# A minibinder against (4S)-4-hydroxy-5-phosphonooxypentane-2,3-dione isomerase

The target was (4S)-4-hydroxy-5-phosphonooxypentane-2,3-dione isomerase, an enzyme from Pseudomonadota. The site lay mainly on its helices, where a nonpolar patch was bordered by charged and polar side chains.

Target sequence: MFAVVVTFEIEQERMEEFLPAMQANARQSLAQEPGCHQFDVCTDPSRPAEVFLYELYSDAAAFAEHLDSAHFKTFDRVVAPMIRAKTVSTYSKVVQ

Starting 64-residue minibinder: RRKLTPEEKEEFLEEQAENLPFFVKIAKRSGEDGKEFFKFIQAMFKDNPKGKELFEEFKKELKQ

In silico complex, binder last:
Amino acid sequence: MFAVVVTFEIEQERMEEFLPAMQANARQSLAQEPGCHQFDVCTDPSRPAEVFLYELYSDAAAFAEHLDSAHFKTFDRVVAPMIRAKTVSTYSKVVQ
Amino acid sequence: RRKLTPEEKEEFLEEQAENLPFFVKIAKRSGEDGKEFFKFIQAMFKDNPKGKELFEEFKKELKQ
């Protein structure tokens, strides 16, 4: 498994749009991408502008396929104006 | 995960219906990219009558 961990800081007035869009992206990746095995979208009321993603792919090539997908590219362009900050970390070793 | 079960697909469709106002807002703000984004979601439900109703409602609301 290949893990991808993302943290966003979202423009607070755009969060009501960002979350539904991200949830749809997660569901779409799970349905459309054979190499996407898990896609969690996490929030916490104590940090209302923060969104945390935990994603699992078969391998780095499967993650590359996700990034190259038309549905992701369109999603990415749509939400880009909503994002104040984004941090991505990847992990090539996962014990479950 | 693996491909969505029928139950998971129905849950996803219900979520999209609940979130329709936000998708309309996104489309109005993002122009063609926002419309294209929603069309990728629509493709997942092309064979579901409730999905077809949702997408007709999306188009109607977008014209307003």
């Amino acid at each position: 498994m290949f893990a991808v961990v993302v943290t966003f800081e979202i423009e607070q007035e755009r969060m009501e749009e960002f979350l539904p869009a991200m949830q749809a992206n997660a569901r779409q990746s799970l349905a459309q991408e054979p190499g996407c095995h898990q896609f969690d979208v996490c929030t916490d009321p104590s940090r209302p502008a923060e969104v945390f993603l935990y994603e699992l792919y078969s391998d780095a090539a499967a993650f590359a396929e996700h990034l190259d997908s038309a549905h992701f590219k369109t999603f990415d362009r749509v939400v880009a104006p909503m994002i104040r900050a984004k941090t991505v970390s990847t992990y090539s070793k996962v014990v479950q | 995960r693996r491909k969505l079960t029928p139950e998971e697909k129905e849950e996803f469709l219900e979520e999209q219906a609940e979130n329709l106002p936000f998708f309309v807002k996104i489309a109005k703000r993002s122009g063609e990219d926002g419309k294209e984004f929603f069309k990728f979601i629509q493709a997942m439900f092309k064979d579901n009558p409730k999905g077809k109703e949702l997408f007709e409602e999306f188009k109607k609301e977008l014209k307003q």

The binder's first helix ran along target Glu16, Glu17, Pro20, Ala24 and Arg27. Its second faced target Gln28 and the stretch from Ala70 to Val78. All structures and binding effects were computed by evaluating modelled interfaces, and none was measured. Each variant was compared with the baseline, the best design up to that point. Residues belong to the binder unless assigned to the target.

## The second helix and its neighbours

The first variant combined Ser30Tyr, Phe37Met and Met44Ala. Ser30 had grazed target Val78, Phe37 had rested against target Ala21, Phe75 and Val78, and Met44 had met target Gln28. Predicted binding was reduced, and the starting design was kept. No reliable pose emerged. Lost packing or crowding by the tyrosine could have been responsible.

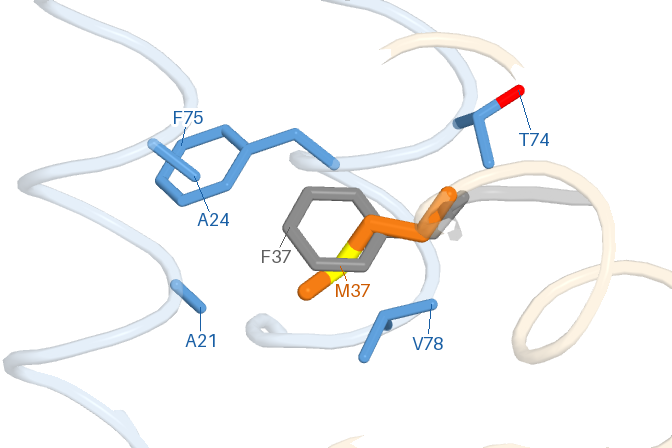
Phe37Met near target Ala21, Phe75 and Val78, with the old side chain gray, the new one orange and target residues blue. These views use one predicted model apiece and draw its polar contacts as dashes; the discussion ignores those that don't recur across predictions.

Phe40Gln was paired with Met44Ile. Phe40 had lain against target Ala70, His71 and Thr74, with a backbone hydrogen bond to target Gln28, the residue Met44 touched. The modelled interaction became much stronger, and both replacements entered the baseline. Gln40 kept the backbone bond and added a hydrogen bond to target Thr74, while Ile44 contacted target Gln28 and Gln32. An amide may have suited the threonine hydroxyl better than a phenyl ring did, although neither replacement was tested alone.

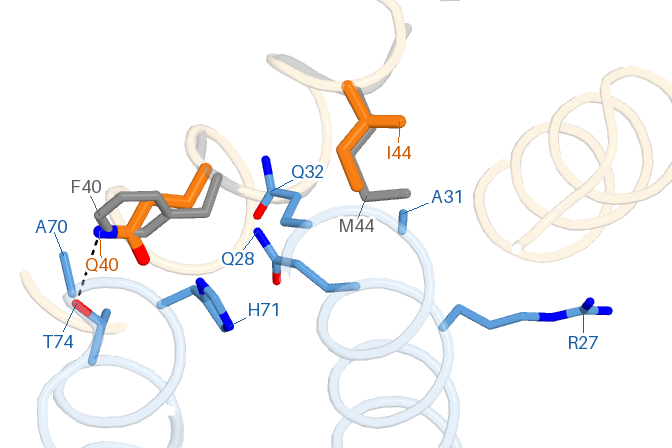
Phe40Gln and Met44Ile beside target Gln28, Gln32, His71 and Thr74.

Leu13Val and Ile41Phe changed, respectively, a residue without persistent target contact and one resting on target Ala24. The pair was predicted to be strongly deleterious and was dropped. Phe41 still met that alanine, but Gln40 lost its hold on target Thr74, and a baseline salt bridge from Glu11 to target Arg27 disappeared. The larger ring may have shifted the binder, outweighing gains such as a Lys25 salt bridge to target Glu17.

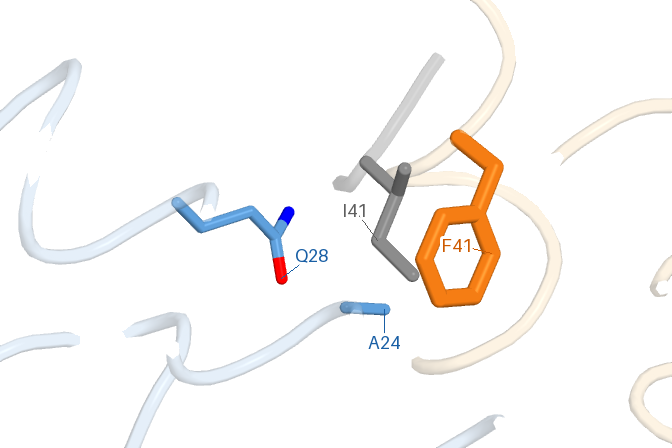
Ile41Phe opposite target Ala24 and Gln28.

## Where the first two helices meet the target

Phe22Asn and Lys25Tyr altered residues facing the site's acidic edge. Phe22 had contacted target Glu16 and Pro20, while Lys25 had formed a salt bridge with target Glu16 and touched target Glu17. Predicted binding was greatly reduced, so the baseline stood. Asn22 retained only the proline contact, and Tyr25 touched target Glu17 without a salt bridge. Removing a positive charge beside two carboxylates was a plausible cost, though distant contacts from Leu4, Glu11 and Phe12 were also lost.

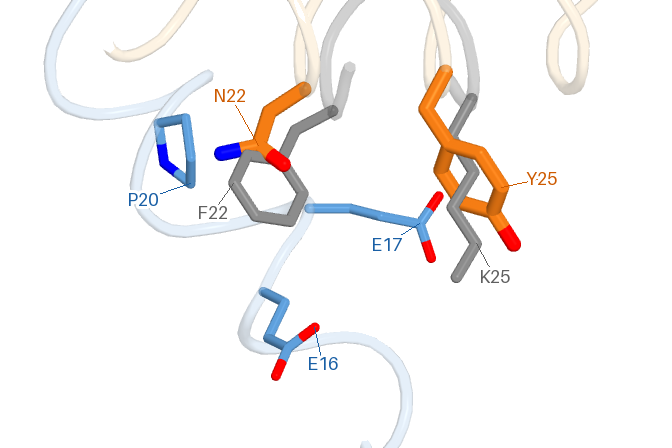
Phe22Asn and Lys25Tyr with target Glu16, Glu17 and Pro20.

Ser30Thr and Gly34Ala each added a methyl group to a residue that had only brushed target Val78. They were expected to reduce affinity sharply and were not retained. The binder could not be placed with confidence. These positions may have had little spare room, since a residue that makes few contacts can still matter by being small.

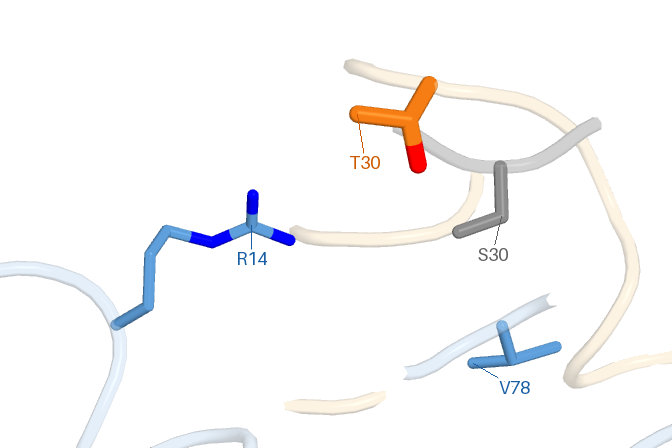
Ser30Thr near target Arg14 and Val78, with the variant superimposed on the baseline pose.

Another variant carried Gln16Asp, Ile26Leu and Phe55Leu. Gln16 had lightly touched target Ala24, Ile26 had leaned on target Glu17, and Phe55, in the third helix, had no regular target contact. The modelled interaction became much weaker, and the variant was set aside. With no dependable pose, the cause remained open. A carboxylate near nonpolar surface and disturbed packing within the binder were both possibilities.

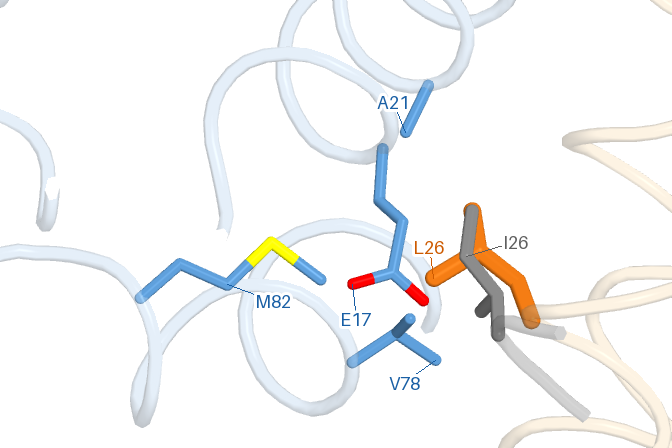
Ile26Leu among target Glu17, Ala21, Val78 and Met82.

Gly34Trp and Phe37Leu enlarged the glycine beside target Val78 and shrank the side chain resting on target Ala21 and Phe75. Predicted binding fell steeply, leaving the baseline in place. No convincing bound arrangement was found. Tryptophan may have obstructed the approach of the helices, while leucine may have underfilled the space left by the ring.

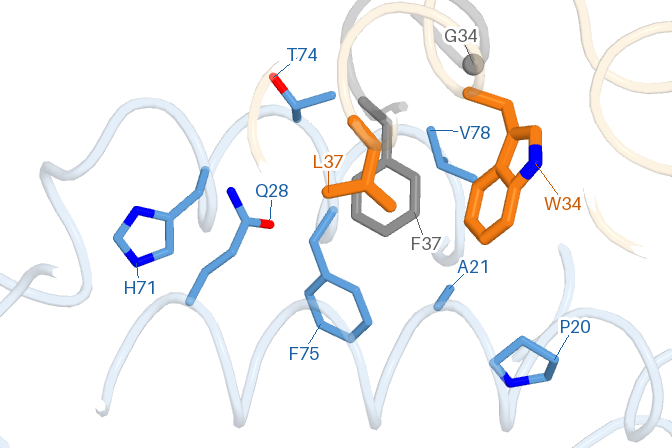
Gly34Trp and Phe37Leu facing target Ala21, Thr74, Phe75 and Val78.

Ile41Phe was then tested alone, at the contact with target Ala24. It was predicted to be strongly deleterious, and isoleucine stayed. Phe41 touched both target Ala24 and Gln28, but Glu11 again lost its bridge to target Arg27, and Ile44 moved from target Gln32 to Ala31. The ring was thus sufficient for a large penalty without Leu13Val, probably because its bulk disturbed the surrounding fit.

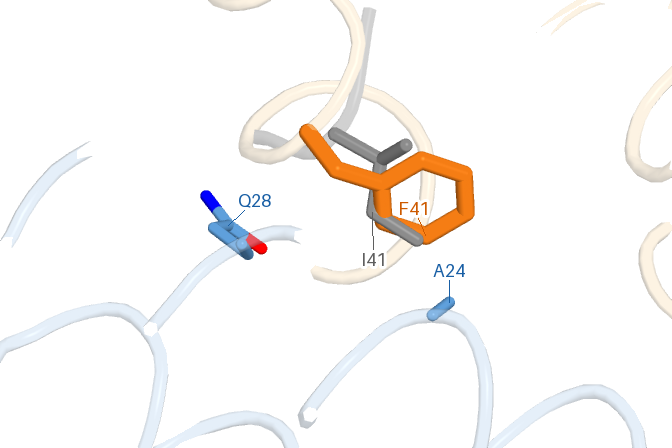
Ile41Phe beside target Ala24 and Gln28.

## The amino-terminal loop and the region around target Arg27 and Gln28

Lys3Ala, Leu4Glu and Phe12Gly came together. Lys3 had hydrogen-bonded to the backbone of target Pro34, Leu4 had nestled against target Arg27, Leu30 and Ala31, and Phe12 had covered target Ala24 and Arg27. The modelled interaction weakened, and none was kept. Ala3 and Glu4 made no lasting contact, and Gly12 scarcely reached target Arg27. New contacts elsewhere, including an Asn19 hydrogen bond to target Gln23, apparently did not repay the lost packing.

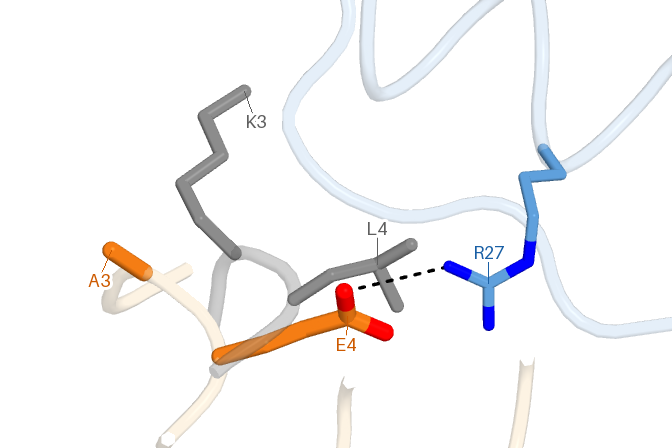
Lys3Ala and Leu4Glu with target Arg27, the old binder superimposed on the new pose.

Phe12Met and Ile44Val changed the ring over target Ala24 and Arg27 and the side chain against target Gln28 and Gln32. The variant was expected to reduce affinity and was discarded. Met12 kept only the arginine contact, and Val44 no longer engaged the target consistently. Both positions covered less of the site, so either could have contributed.

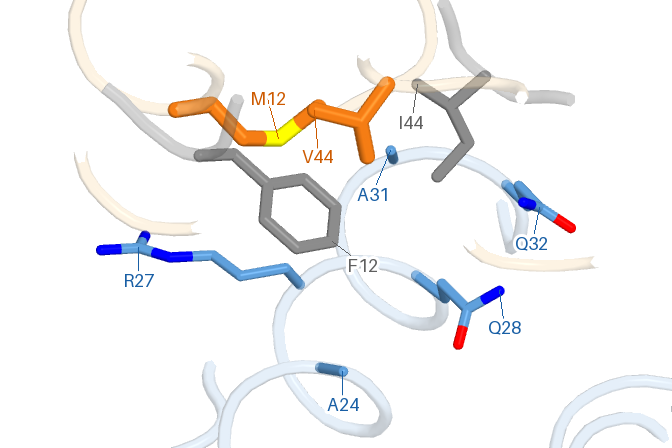
Phe12Met and Ile44Val near target Ala24, Arg27, Gln28 and Gln32.

## The nonpolar centre and its borders

Gly34Ser accompanied Gln40Glu. Gly34 had skirted target Val78, and Gln40 had hydrogen-bonded to target Thr74 and, through the backbone, to target Gln28. Predicted binding was greatly reduced, and the baseline was retained. The pose was too uncertain to assign contacts. Glutamate resembles glutamine in shape but lacks its side-chain hydrogen-bond donor and is costlier to bury. That difference, or crowding at position 34, might explain the result.

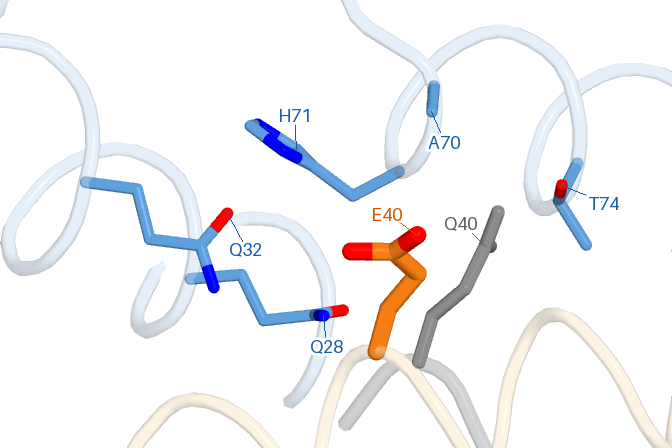
Gln40Glu among target Gln28, Ala70, His71 and Thr74.

Ile26Leu, on its own, moved the branch point of a side chain touching target Glu17. It was predicted to be deleterious and was not adopted here. Leu26 lay against target Val78 instead. Pairing two nonpolar residues would ordinarily seem favorable, so the new contact did not readily explain the loss.

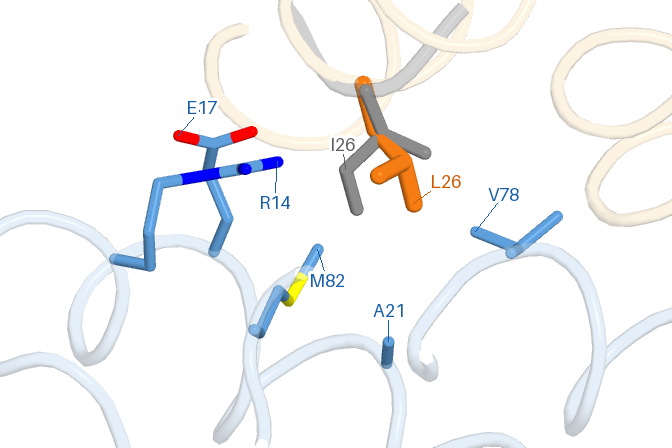
Ile26Leu with target Arg14, Glu17, Ala21, Val78 and Met82.

The single replacement Phe37Val removed the ring that met target Ala21 and Phe75. The modelled interaction became far weaker, and Phe37 remained. No well-defined complex was obtained. Valine was probably too short to fill this nonpolar space, and it also favors helices less. Both earlier variants lacking Phe37 had likewise lost a reliable pose, though they carried other replacements.

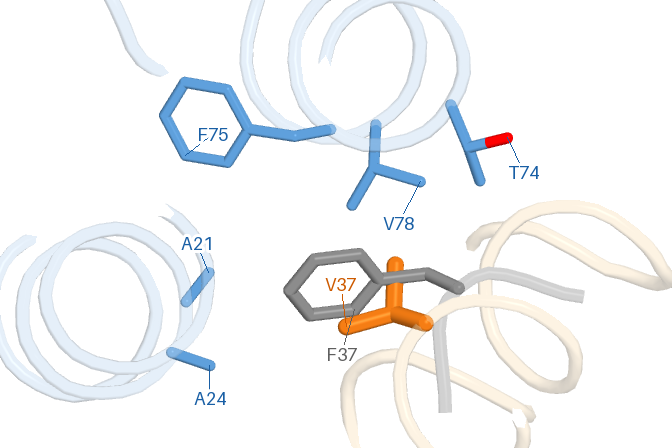
Phe37Val opposite target Ala21, Phe75 and Val78.

## The edges of the interface

Leu4Ile and Asn19Trp altered the loop contact with target Arg27, Leu30 and Ala31 and the helix contact with target Pro20. A large reduction in affinity was expected, and neither was carried forward. Trp19 reached target Pro20 and Gln23, but Ile4 had no stable contact, and both Glu11 and Glu15 lost their salt bridges to target Arg27. Loosening around that arginine probably outweighed the added tryptophan surface.

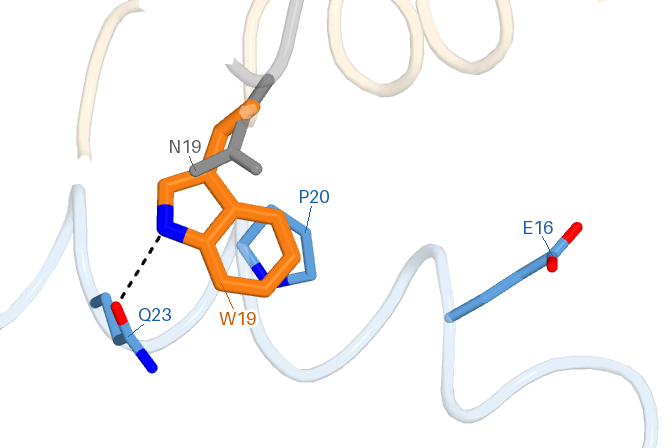
Asn19Trp beside target Glu16, Pro20 and Gln23.

Arg2Asn and Phe22Ala were combined with Ile26Leu. Arg2 had grazed target Leu30 and His37, Phe22 had covered target Glu16 and Pro20, and Ile26 had touched target Glu17. Predicted binding was improved, and all three joined the baseline. Asn2 brushed target Ala31, Ala22 kept the proline contact, Leu26 reached target Val78 and Met82, and Ser30 settled against target Val78. Because Ile26Leu alone had been unfavorable, its companions evidently mattered. The smaller Ala22 may have let the helix seat differently, but its effect was not separated from that of Asn2.

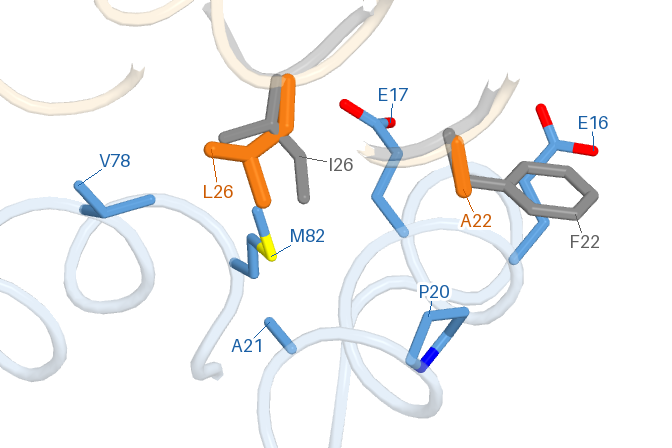
Phe22Ala and Ile26Leu with target Glu16, Glu17, Pro20, Val78 and Met82.

Ile44Gln placed an amide where isoleucine had lain against target Gln28 and Gln32. This replacement was predicted to be beneficial and entered the baseline. Gln44 hydrogen-bonded to target Gln28, and Asn2 made firmer contact with target Ala31. Glutamine probably suited this polar edge by combining sufficient reach with a side-chain hydrogen bond that the nonpolar residues tried here had not supplied.

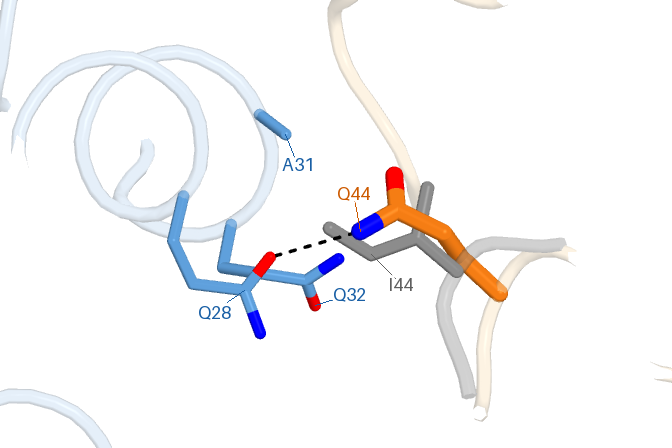
Ile44Gln near target Gln28, Ala31 and Gln32.

Asn2Tyr, Arg29His and Gly34Trp were introduced together. Asn2 had touched target Ala31, and Gly34 had lain just within reach of target Val78. Arg29 had formed a salt bridge with target Glu17 while sitting near the like charge of target Arg14. The modelled interaction became much weaker, and the baseline stood. No trustworthy pose remained. Loss of the salt bridge was one possible cause, and bulk at position 34 was another.

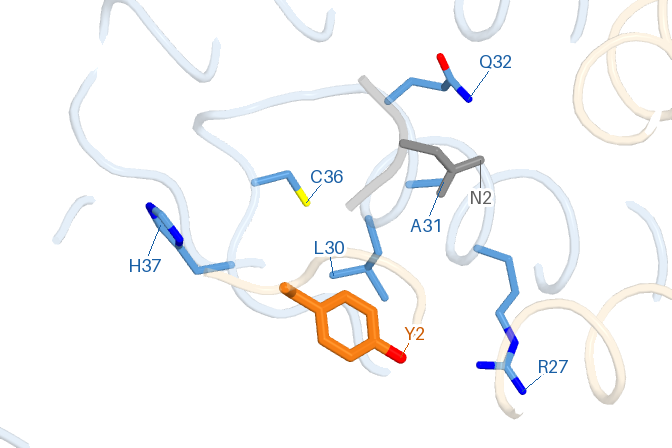
Asn2Tyr near target Leu30, Ala31 and His37, with the variant superimposed on the baseline pose.

## The interface as a whole

The best design carried Arg2Asn, Phe22Ala, Ile26Leu, Phe40Gln and Met44Gln, the last reached by way of isoleucine. Its predicted binding was greatly improved over the start, and its interface was modelled with confidence.

Final sequence: RNKLTPEEKEEFLEEQAENLPAFVKLAKRSGEDGKEFFKQIQAQFKDNPKGKELFEEFKKELKQ

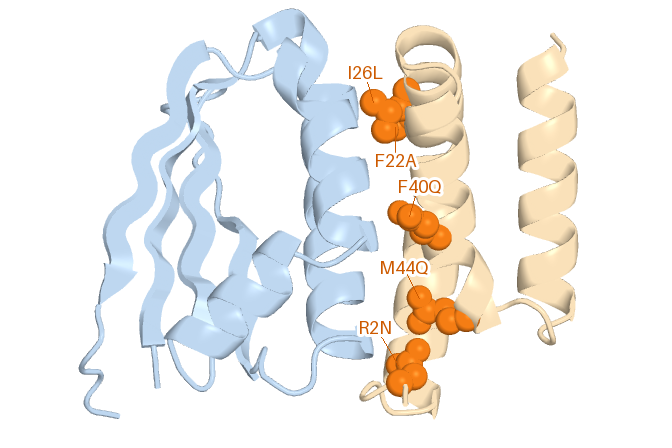
The final complex, with the target pale blue, the binder pale orange and side chains that differ from the start as orange spheres.

The predictions favored a closely fitted nonpolar centre, with aromatic Phe37 against target Ala21 and Phe75, and Ile41 against target Ala24. Single replacements argued against valine at the first position and phenylalanine at the second. Beside this centre, neutral amides at positions 40 and 44 were preferred as partners for target Thr74 and Gln28, with the more direct evidence at 44. Leu26 was favored only in the company of Ala22 and Asn2.

Evidence for the rim came from combined replacements and was less certain. It supported keeping Lys3, Leu4 and Phe12 for loop contacts and packing, acidic Glu11 and Glu15 beside target Arg27, and basic Lys25 and Arg29 opposite target Glu16 and Glu17. The predictions disfavored variants that enlarged Ser30 or Gly34, put a negative charge at position 40, or gained local contact at the expense of these salt bridges.